Designing an antibody Fv against a bacterial MmcQ/YjbR family protein

How can one binding surface suit both oily rings and charged side chains? That is the problem posed by this site on a bacterial MmcQ/YjbR family DNA-binding protein, whose loops, strands and helix place phenylalanine and tryptophan near arginine, lysine and aspartate. The structures here are modeled, so every effect on binding is a prediction rather than a measurement.

Target sequence: MADADMLRSLALSLEGASEAPHFDRAAFKVRRIFATLAADGLTANFKFAPDEQQFKCEMLPHAFSPVQNAWGRQGWTTAVLSELEEADLRDALETAWRHALPGRRRT

Starting Fv: VH: QVQLQQSGPRLVRPSQTLSLTCAISGDSVSNDSYAWNWIRQSPSRGLEWLGYTRYDSRWKNDYAVSVKSRITVNPDTSRNQFTLQLNSVTPEDTALYYCARLPFERYFDYWGQGTLVTVSS VL: QSALTQPASVSGSPGQSITISCTGTSSDVGNLHFVSWYQQHPDKAPKVLLYYDDERISGVSSRFSGSKSGNTASLTISGLQAEDQADYHCSSVTDKSPLVFGGGTKLTVL

Predicted complex (target, then binder):
């Protein structure tokens, strides 16, 4: 099962990824932020394209849910880390990271 | 359209508390997508970020080290505004004070009109 | 003293390009994150031009561009115009402070 240390390790292994402070969260970015980690280490947020968000929330509804504000409608998605296997966390991070790569238009 | 309207006294005596208000229209102070900030500007120091209030499951604050012991930023949800209190002011606190909204992207997108506060006997 | 150092002034002629630097030392600030640039005309509030180091705000001319290398961020203005005469400020999240501004740069267009 996933945890904060696993998330940080996997996020920083992605090409060009770095960590920055973002309010009371840790943010992971390749220019744009693709994921954040809550201060308590129990949840993380990922930026997905809307169809990717829908898919993850439908396939793993116990782990993923949209952020409940305008950011959720733009693809920001909360995961409960203890409900994710490592493979699911790795896939979520890679999906969000790929969405944030240079050359993609902002929406 | 979001607008930030500032109010408060323009003259404060040394050792008193500087209090300013920023009223919000077109958005809510409790909108958890934004932080609500105070920034000041003086000829000698330029722009200086002072602190914010932000709703994120609960009200959270962060303050610049230089003023941390003297500053409070408070939301007022009933009036849809937020306030700055800066205690024990000196003439070095004389500045043009701004309120500003900070989205996720970490740039100040809306600013108040500015309030020049003079701290003098 | 600002945590981020900018030149106090720069100047250029119409049509030229100029660059304004914004530098933080690692001992004072650690690393710079999410650098933004603001333009400020006299008696006006600052207006954001760029964020995330080099992302342009919608509606800002492509004559404005940003970059960051190490702990130095740069704003470049190409094809200078008279209305570009203003003060320019950088801001950053840093490892040691939630938000800092540079000291500001006065751009004169001659």
């Amino acid at each position: 099962m996933a945890d904060a240390d696993m998330l940080r390790s996997l996020a920083l292994s992605l090409e060009g990824a770095s960590e920055a402070p973002h309010f009371d969260r840790a943010a992971f970015k390749v220019r744009r932020i693709f994921a954040t980690l809550a201060a308590d280490g129990l949840t993380a947020n990922f930026k997905f394209a809307p169809d990717e968000q829908q898919f993850k929330c439908e396939m793993l509804p116990h782990a993923f849910s949209p952020v409940q504000n305008a950011w959720g409608r733009q693809g920001w998605t909360t995961a409960v880390l203890s409900e994710l296997e490592e493979a699911d966390l790795r896939d979520a991070l890679e999906t969000a990271w790929r969405h944030a790569l240079p050359g993609r238009r902002r929406t | 359209q979001v607008q930030l309207q500032q109010s408060g006294p323009r003259l404060v005596r040394p050792s008193q508390t500087l209090s300013l208000t920023c009223a919000i229209s077109g958005d809510s102070v409790s909108n958890d997508s934004y932080a609500w900030n105070w920034i000041r500007q003086s000829p000698s120091r330029g722009l200086e970020w002072l602190g914010y209030t932000r709703y994120d499951s609960r009200w959270k604050n962060d303050y610049a080290v230089s003023v941390k012991s003297r500053i409070t930023v408070n939301p007022d949800t009933s009036r849809n505004q937020f306030t700055l209190q800066l205690n024990s002011v000196t003439p070095e606190d004389t500045a043009l004070y701004y309120c500003a909204r900070l989205p996720f992207e970490r740039y100040f997108d809306y600013w108040g009109q500015g309030t020049l506060v003079t701290v003098s006997s | 003293q600002s945590a981020l150092t900018q030149p106090a002034s720069v100047s250029g002629s119409p049509g030229q390009s100029i660059t304004i630097s914004c530098t933080g030392t690692s001992s004072d600030v650690g690393n710079l994150h999410f650098v933004s640039w603001y333009q400020q005309h006299p008696d006006k509030a600052p207006k954001v031009l760029l964020y995330y180091d080099d992302e342009r705000i919608s509606g800002v001319s492509s004559r404005f561009s940003g970059s960051k290398s190490g702990n130095t961020a740069s704003l470049t203005i190409s094809g200078l115009q008279a209305e570009d005469q203003a003060d320019y400020h950088c801001s950053s999240v840093t490892d040691k402070s939630p938000l800092v501004f540079g000291g500001g740069t006065k751009l004169t267009v001659l």

Binder residues are marked heavy or light, and numbering runs sequentially along each chain. Each variant is made from, and compared with, the reference: the best design so far.

1. Does tyrosine in place of heavy Phe104 reduce the binder's affinity for the target? Prediction: Yes, affinity seems to decrease. In CDR-H3, the phenylalanine nestles against target His22, Ile33, Trp71 and Trp76. Tyrosine loses the Ile33 contact, suggesting that its hydroxyl fits poorly in this largely nonpolar pocket. The starting design remains the reference.

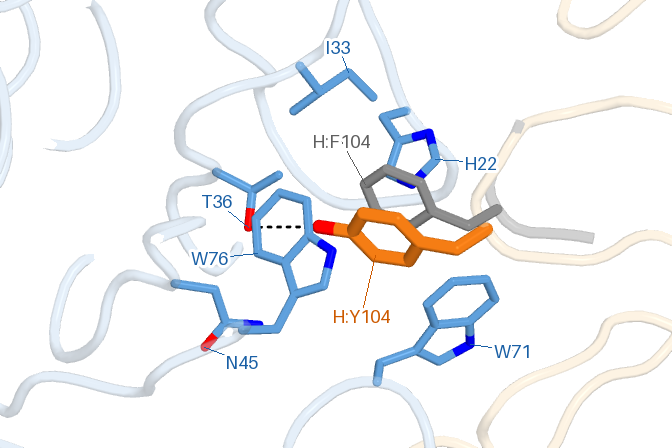
Tyrosine (orange) in place of heavy Phe104 (gray), with target residues in blue, including His22, Ile33, Trp71 and Trp76. Here and below, any dashes link polar atoms that lie close in one sampled model; the text follows the consensus of the predictions, so the two can differ.

2. How does proline in place of light Val93 change affinity for the target? Prediction: Probably lowers it sharply. The CDR-L3 valine rests against target Pro21, whereas the variant cannot be placed reliably on the target. Proline restricts the backbone and may distort the loop. Valine stays.

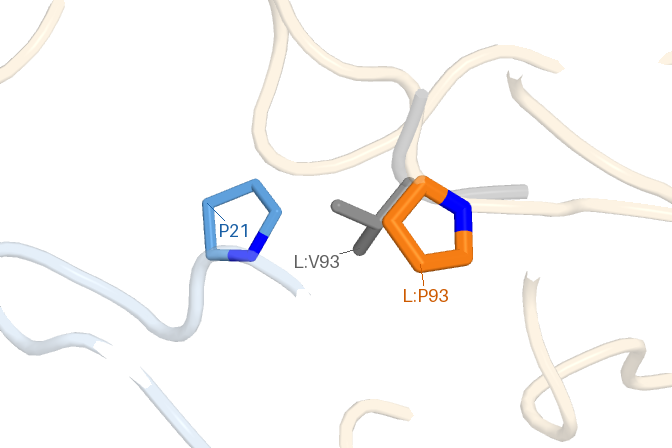
Proline in place of light Val93, beside target Pro21.

3. Would asparagine in place of heavy Leu102 hurt the binder's grip on the target? Prediction: No, it should improve it. The CDR-H3 leucine lies against target Phe23, which asparagine only grazes. Elsewhere, heavy Asp32 gains a backbone hydrogen bond to target Asn69, while heavy Ser33 loses its hydrogen bond to target Trp71. This trade does not clearly explain the gain. The variant becomes the reference.

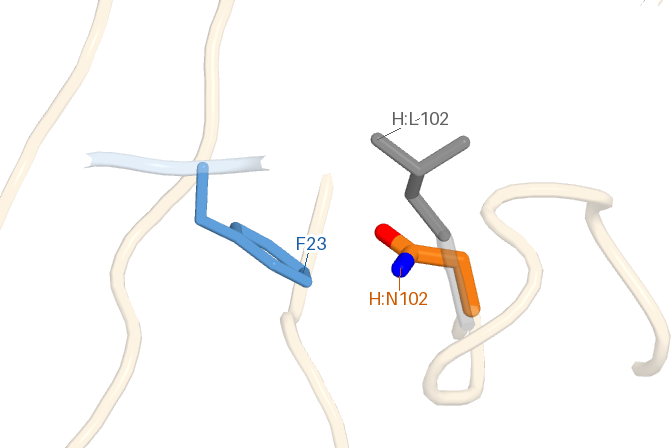
Asparagine in place of heavy Leu102, beside target Phe23.

4. Do lysine in place of heavy Arg54, leucine in place of light Asp53 and glycine in place of light Asp95 reduce affinity? Prediction: Yes, affinity seems to decrease. Lysine preserves the CDR-H2 contact with target Phe23. However, light position 53 in CDR-L2 lets go of target Arg31, light position 95 in CDR-L3 stops brushing target Pro21, and heavy Asp32 loses a hydrogen bond to target Asn69. No replacement can be blamed alone, and none is kept.

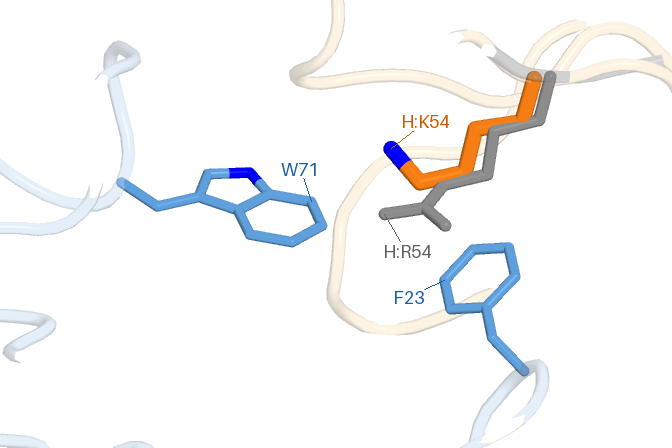
Lysine in place of heavy Arg54, with target Phe23 and Trp71.

5. How do glutamine in place of heavy Asp32 and tyrosine in place of heavy Phe104 change affinity? Prediction: They probably lower it greatly. The CDR-H1 aspartate hydrogen-bonds to target Asn69, which glutamine scarcely reaches. Tyrosine holds on to target His22 but loses Ile33, Trp71 and Trp76. Tyrosine alone is unfavorable in variant 1, and loosening the Asn69 contact plausibly adds to the cost. The reference stands.

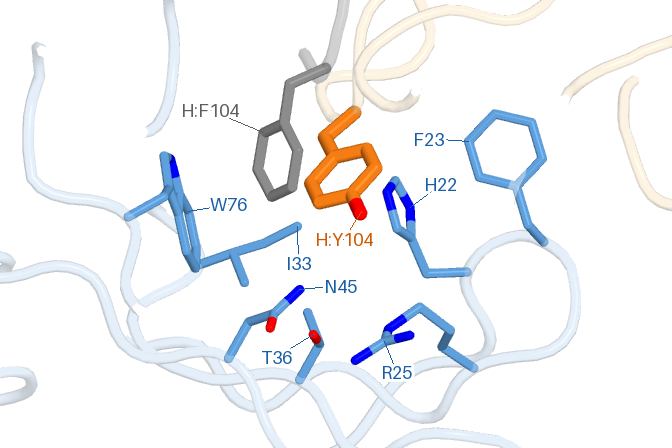
Tyrosine in place of heavy Phe104, with target residues including His22, Phe23, Ile33 and Trp76.

6. Would aspartate in place of heavy Phe104, with tryptophan in place of light Tyr52, hurt the binder's grip? Prediction: Yes, it should weaken binding severely. In the reference, the phenylalanine fills its pocket and the CDR-L2 tyrosine leans on target Arg32. The variant yields no dependable bound structure. Burying a charge among nonpolar groups is a likely cause, though the bulkier tryptophan may contribute. Both are dropped.

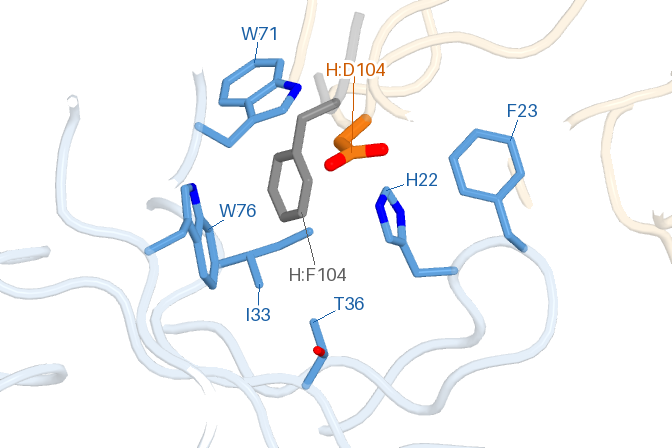
Aspartate in place of heavy Phe104, with target residues including His22, Ile33, Trp71 and Trp76.

7. Does serine in place of light Thr94 reduce affinity? Prediction: No, affinity seems steady. Either side chain at this CDR-L3 position only skims target Pro21, so threonine's extra methyl group appears to matter little. The reference keeps threonine.

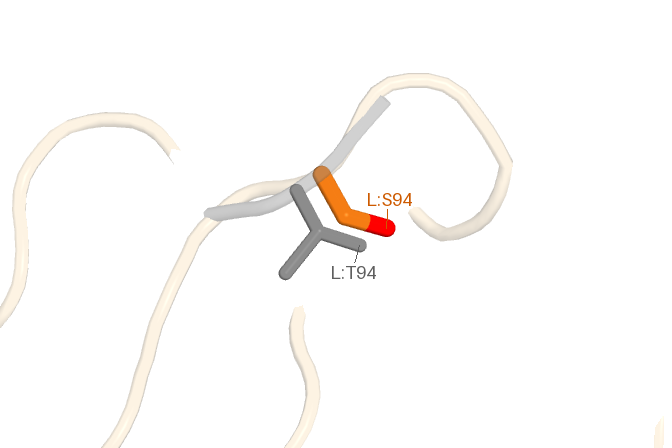
Serine in place of light Thr94, with no target residue near enough to show.

8. How does phenylalanine in place of light Tyr52 change affinity? Prediction: Probably leaves it about unchanged. The ring still lies against target Arg32, and heavy Lys60 gains packing against target Asp24. The tyrosine hydroxyl seems dispensable, but with no clear gain, tyrosine stays.

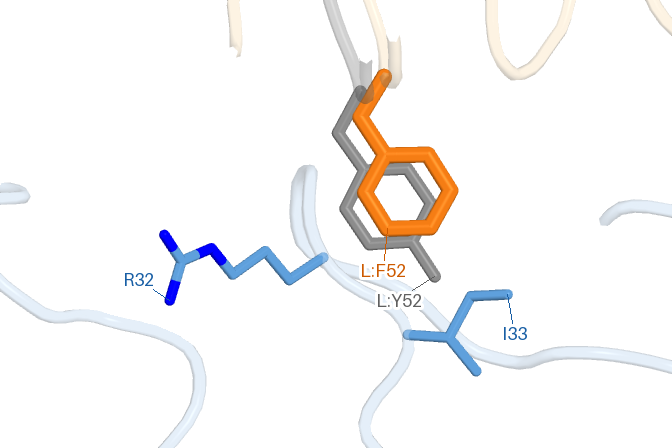
Phenylalanine in place of light Tyr52, with target Arg32 and Ile33.

9. Would leucine in place of heavy Arg106, tyrosine in place of light His33 and phenylalanine in place of light Glu55 hurt the binder's grip? Prediction: No, they should improve it. In CDR-H3, leucine keeps arginine's contact with target Phe23 and adds His22. In CDR-L1, tyrosine keeps target Ala20 and exchanges Lys29 for Pro21. In CDR-L2, phenylalanine gives up a salt bridge to target Arg32 and lies against Arg31 and Arg32, whose flat, charged groups can pair well with aromatic rings. Light Asp54 loses its packing against target Arg31, and a possible repulsion between light Lys68 and target Lys29 disappears. Better packing may explain the gain, but the credit belongs to the set, which enters the reference.

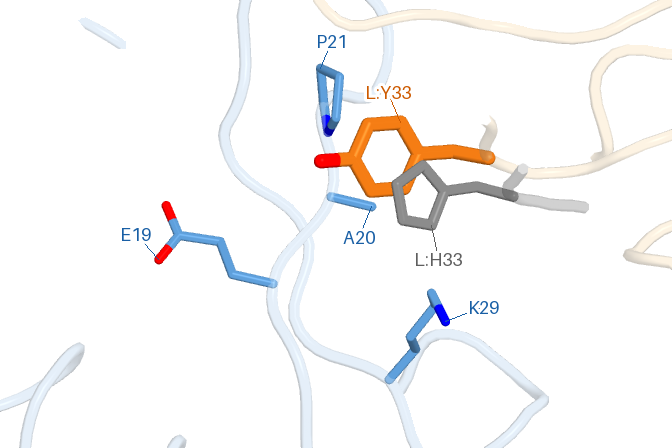
Tyrosine in place of light His33, with target Glu19, Ala20, Pro21 and Lys29.

10. Does histidine in place of light Phe34 reduce affinity? Prediction: Yes, affinity seems to fall steeply. The CDR-L1 phenylalanine covers target Ala20, Lys29 and Ile33. Histidine retains only Ile33 of these and forms a hydrogen bond to the backbone of target Pro21. That bond apparently cannot repay the lost nonpolar contact. Phenylalanine stays.

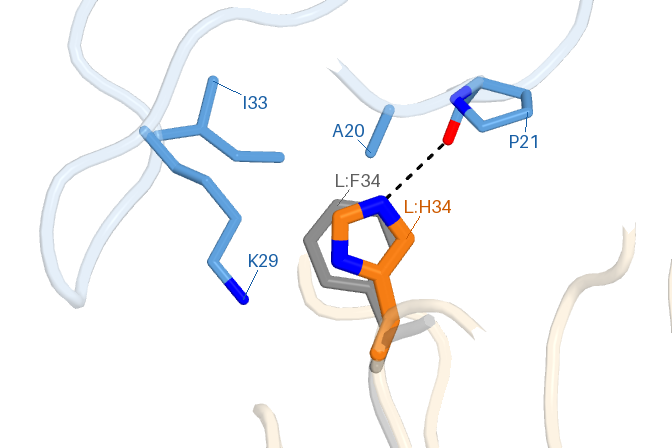
Histidine in place of light Phe34, with target Ala20, Pro21, Lys29 and Ile33.

11. How do asparagine in place of heavy Phe104, phenylalanine in place of light Tyr33 and alanine in place of light Tyr52 change affinity? Prediction: They probably lower it greatly. In the reference, these rings meet the target's Trp71 pocket, its Ala20 and Pro21, and its Arg32 and Ile33, respectively. No trustworthy binding arrangement emerges for the variant. Losing the rings at heavy 104 and light 52 is a plausible, unisolated cause. The reference is unchanged.

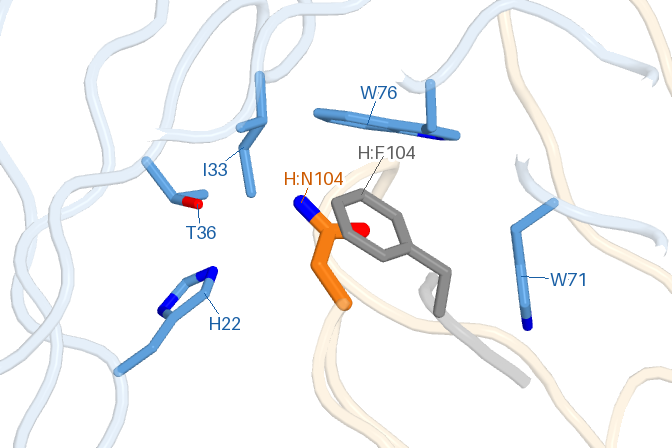
Asparagine in place of heavy Phe104, with target residues including His22, Ile33, Trp71 and Trp76.

12. Would lysine in place of light Tyr52 hurt the binder's grip? Prediction: Yes, it should weaken binding substantially. Tyrosine sits against target Arg32 and Ile33, while lysine makes no lasting contact. Since phenylalanine is tolerated here, the likely problems are the missing ring and a positive charge near the target's arginines. Tyrosine is retained.

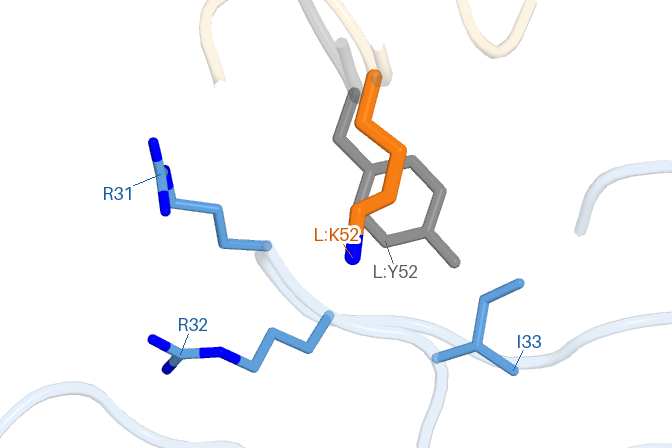
Lysine in place of light Tyr52, with target Arg31, Arg32 and Ile33.

13. Do leucine in place of heavy Asn102 and serine in place of light Leu99 reduce affinity? Prediction: No, affinity seems to increase. Leucine restores close contact with target Phe23, while light position 99 in CDR-L3 has no consistent target contact before or after. Because variant 3 favors asparagine, the restored packing is an incomplete explanation: serine may act indirectly, or the intervening replacements may change what suits heavy 102. Both replacements join the reference.

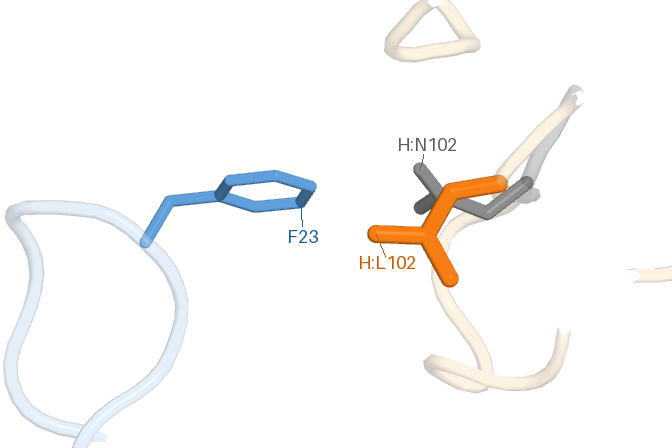
Leucine in place of heavy Asn102, beside target Phe23.

14. How do glycine in place of heavy Ser33, isoleucine in place of heavy Leu106 and valine in place of light Ser99 change affinity? Prediction: They probably lower it. The CDR-H1 serine rests on target Trp71, whereas glycine only brushes Trp71 and Asn69. Isoleucine still meets target His22 and Phe23, and light 99 remains without a stable contact. Looser packing at Trp71 may matter, but the effects cannot be separated. None is adopted.

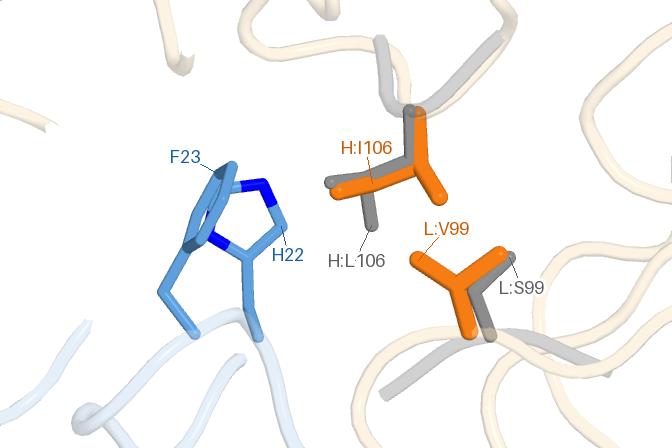
Isoleucine in place of heavy Leu106 and valine in place of light Ser99, with target His22 and Phe23.

15. Would leucine in place of heavy Arg54, asparagine in place of heavy Lys60 and aspartate in place of light Phe55 hurt the binder's grip? Prediction: Yes, they should weaken binding severely. In CDR-H2, leucine maintains contact with target Phe23, but asparagine forfeits the salt bridge to target Asp24. Aspartate trades ring packing for salt bridges to target Arg31, Arg32 and Arg106. These may not cover the losses, since pairing charges means stripping water from them. The reference holds.

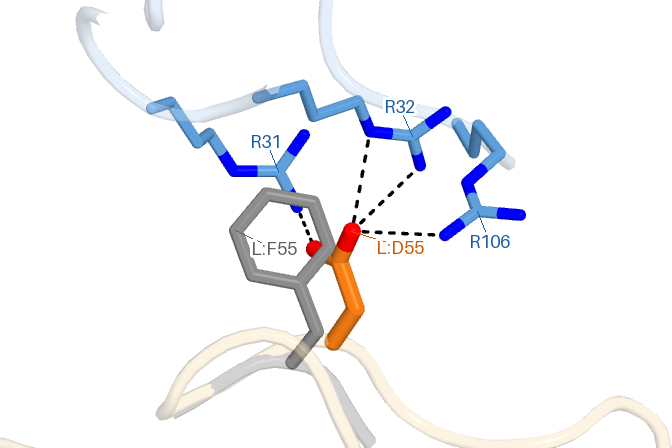
Aspartate in place of light Phe55, with target Arg31, Arg32 and Arg106.

16. Do valine in place of heavy Ser33, valine in place of heavy Leu106 and glutamate in place of light Phe55 reduce affinity? Prediction: Yes, affinity seems to drop sharply. Heavy Val33 keeps target Trp71 and adds Asn69, but the shorter heavy Val106 loses target Phe23 and hardly reaches His22. Glutamate forms salt bridges with target Arg31 and Arg32 while losing the ring's packing against Arg32. Lost packing may again outweigh new charge pairs. These replacements are discarded.

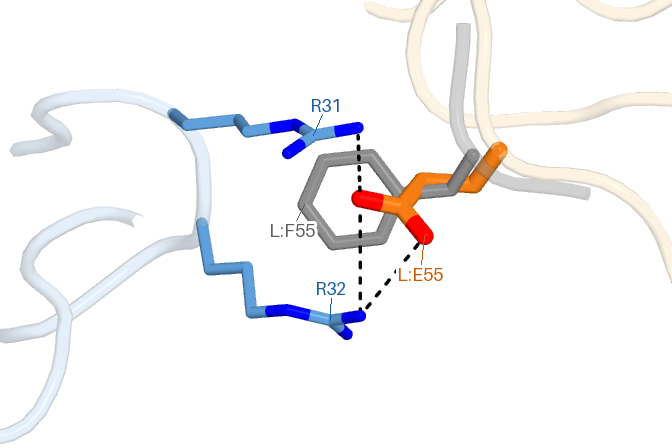
Glutamate in place of light Phe55, with target Arg31 and Arg32.

The best design overall is variant 13, predicted to bind far better than the start, with a confidently modeled interface. It carries leucine in place of heavy Arg106, tyrosine in place of light His33, phenylalanine in place of light Glu55 and serine in place of light Leu99. Heavy 102 is back to its original leucine.

Final Fv: VH: QVQLQQSGPRLVRPSQTLSLTCAISGDSVSNDSYAWNWIRQSPSRGLEWLGYTRYDSRWKNDYAVSVKSRITVNPDTSRNQFTLQLNSVTPEDTALYYCARLPFELYFDYWGQGTLVTVSS VL: QSALTQPASVSGSPGQSITISCTGTSSDVGNLYFVSWYQQHPDKAPKVLLYYDDFRISGVSSRFSGSKSGNTASLTISGLQAEDQADYHCSSVTDKSPSVFGGGTKLTVL

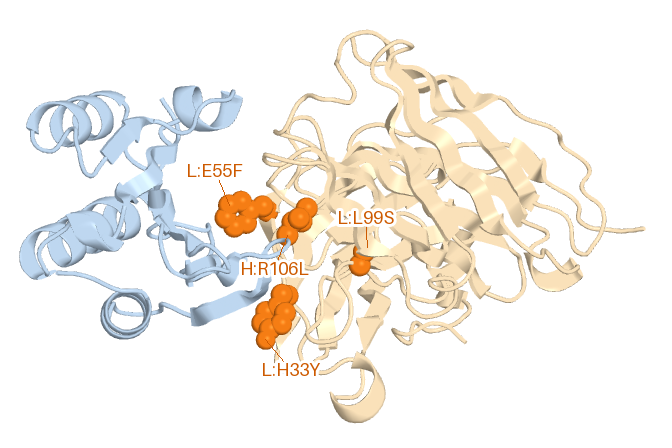
The final complex, with the target pale blue, the binder pale orange and side chains that differ from the start as orange spheres.

What does this target want from a binder? The predictions favor aromatic packing: phenylalanine at heavy 104 among target His22, Ile33, Trp71 and Trp76, phenylalanine at light 34 over target Ala20, Lys29 and Ile33, and tyrosine or phenylalanine at light 52 against target Arg32. As a group, they also favor heavy Leu106 beside target His22 and Phe23, light Tyr33 over target Ala20 and Pro21, and light Phe55 against target Arg31 and Arg32. Heavy Asp32 and Lys60, the polar partners of target Asn69 and Asp24, seem worth keeping, though neither is tested alone.

The predictions disfavor added polarity at heavy 104 or light 34, lysine at light 52 and proline at light 93. Variants that put an acid back at light 55 also fare poorly, alongside other replacements, suggesting that these target arginines may be better met by a ring than by an opposite charge.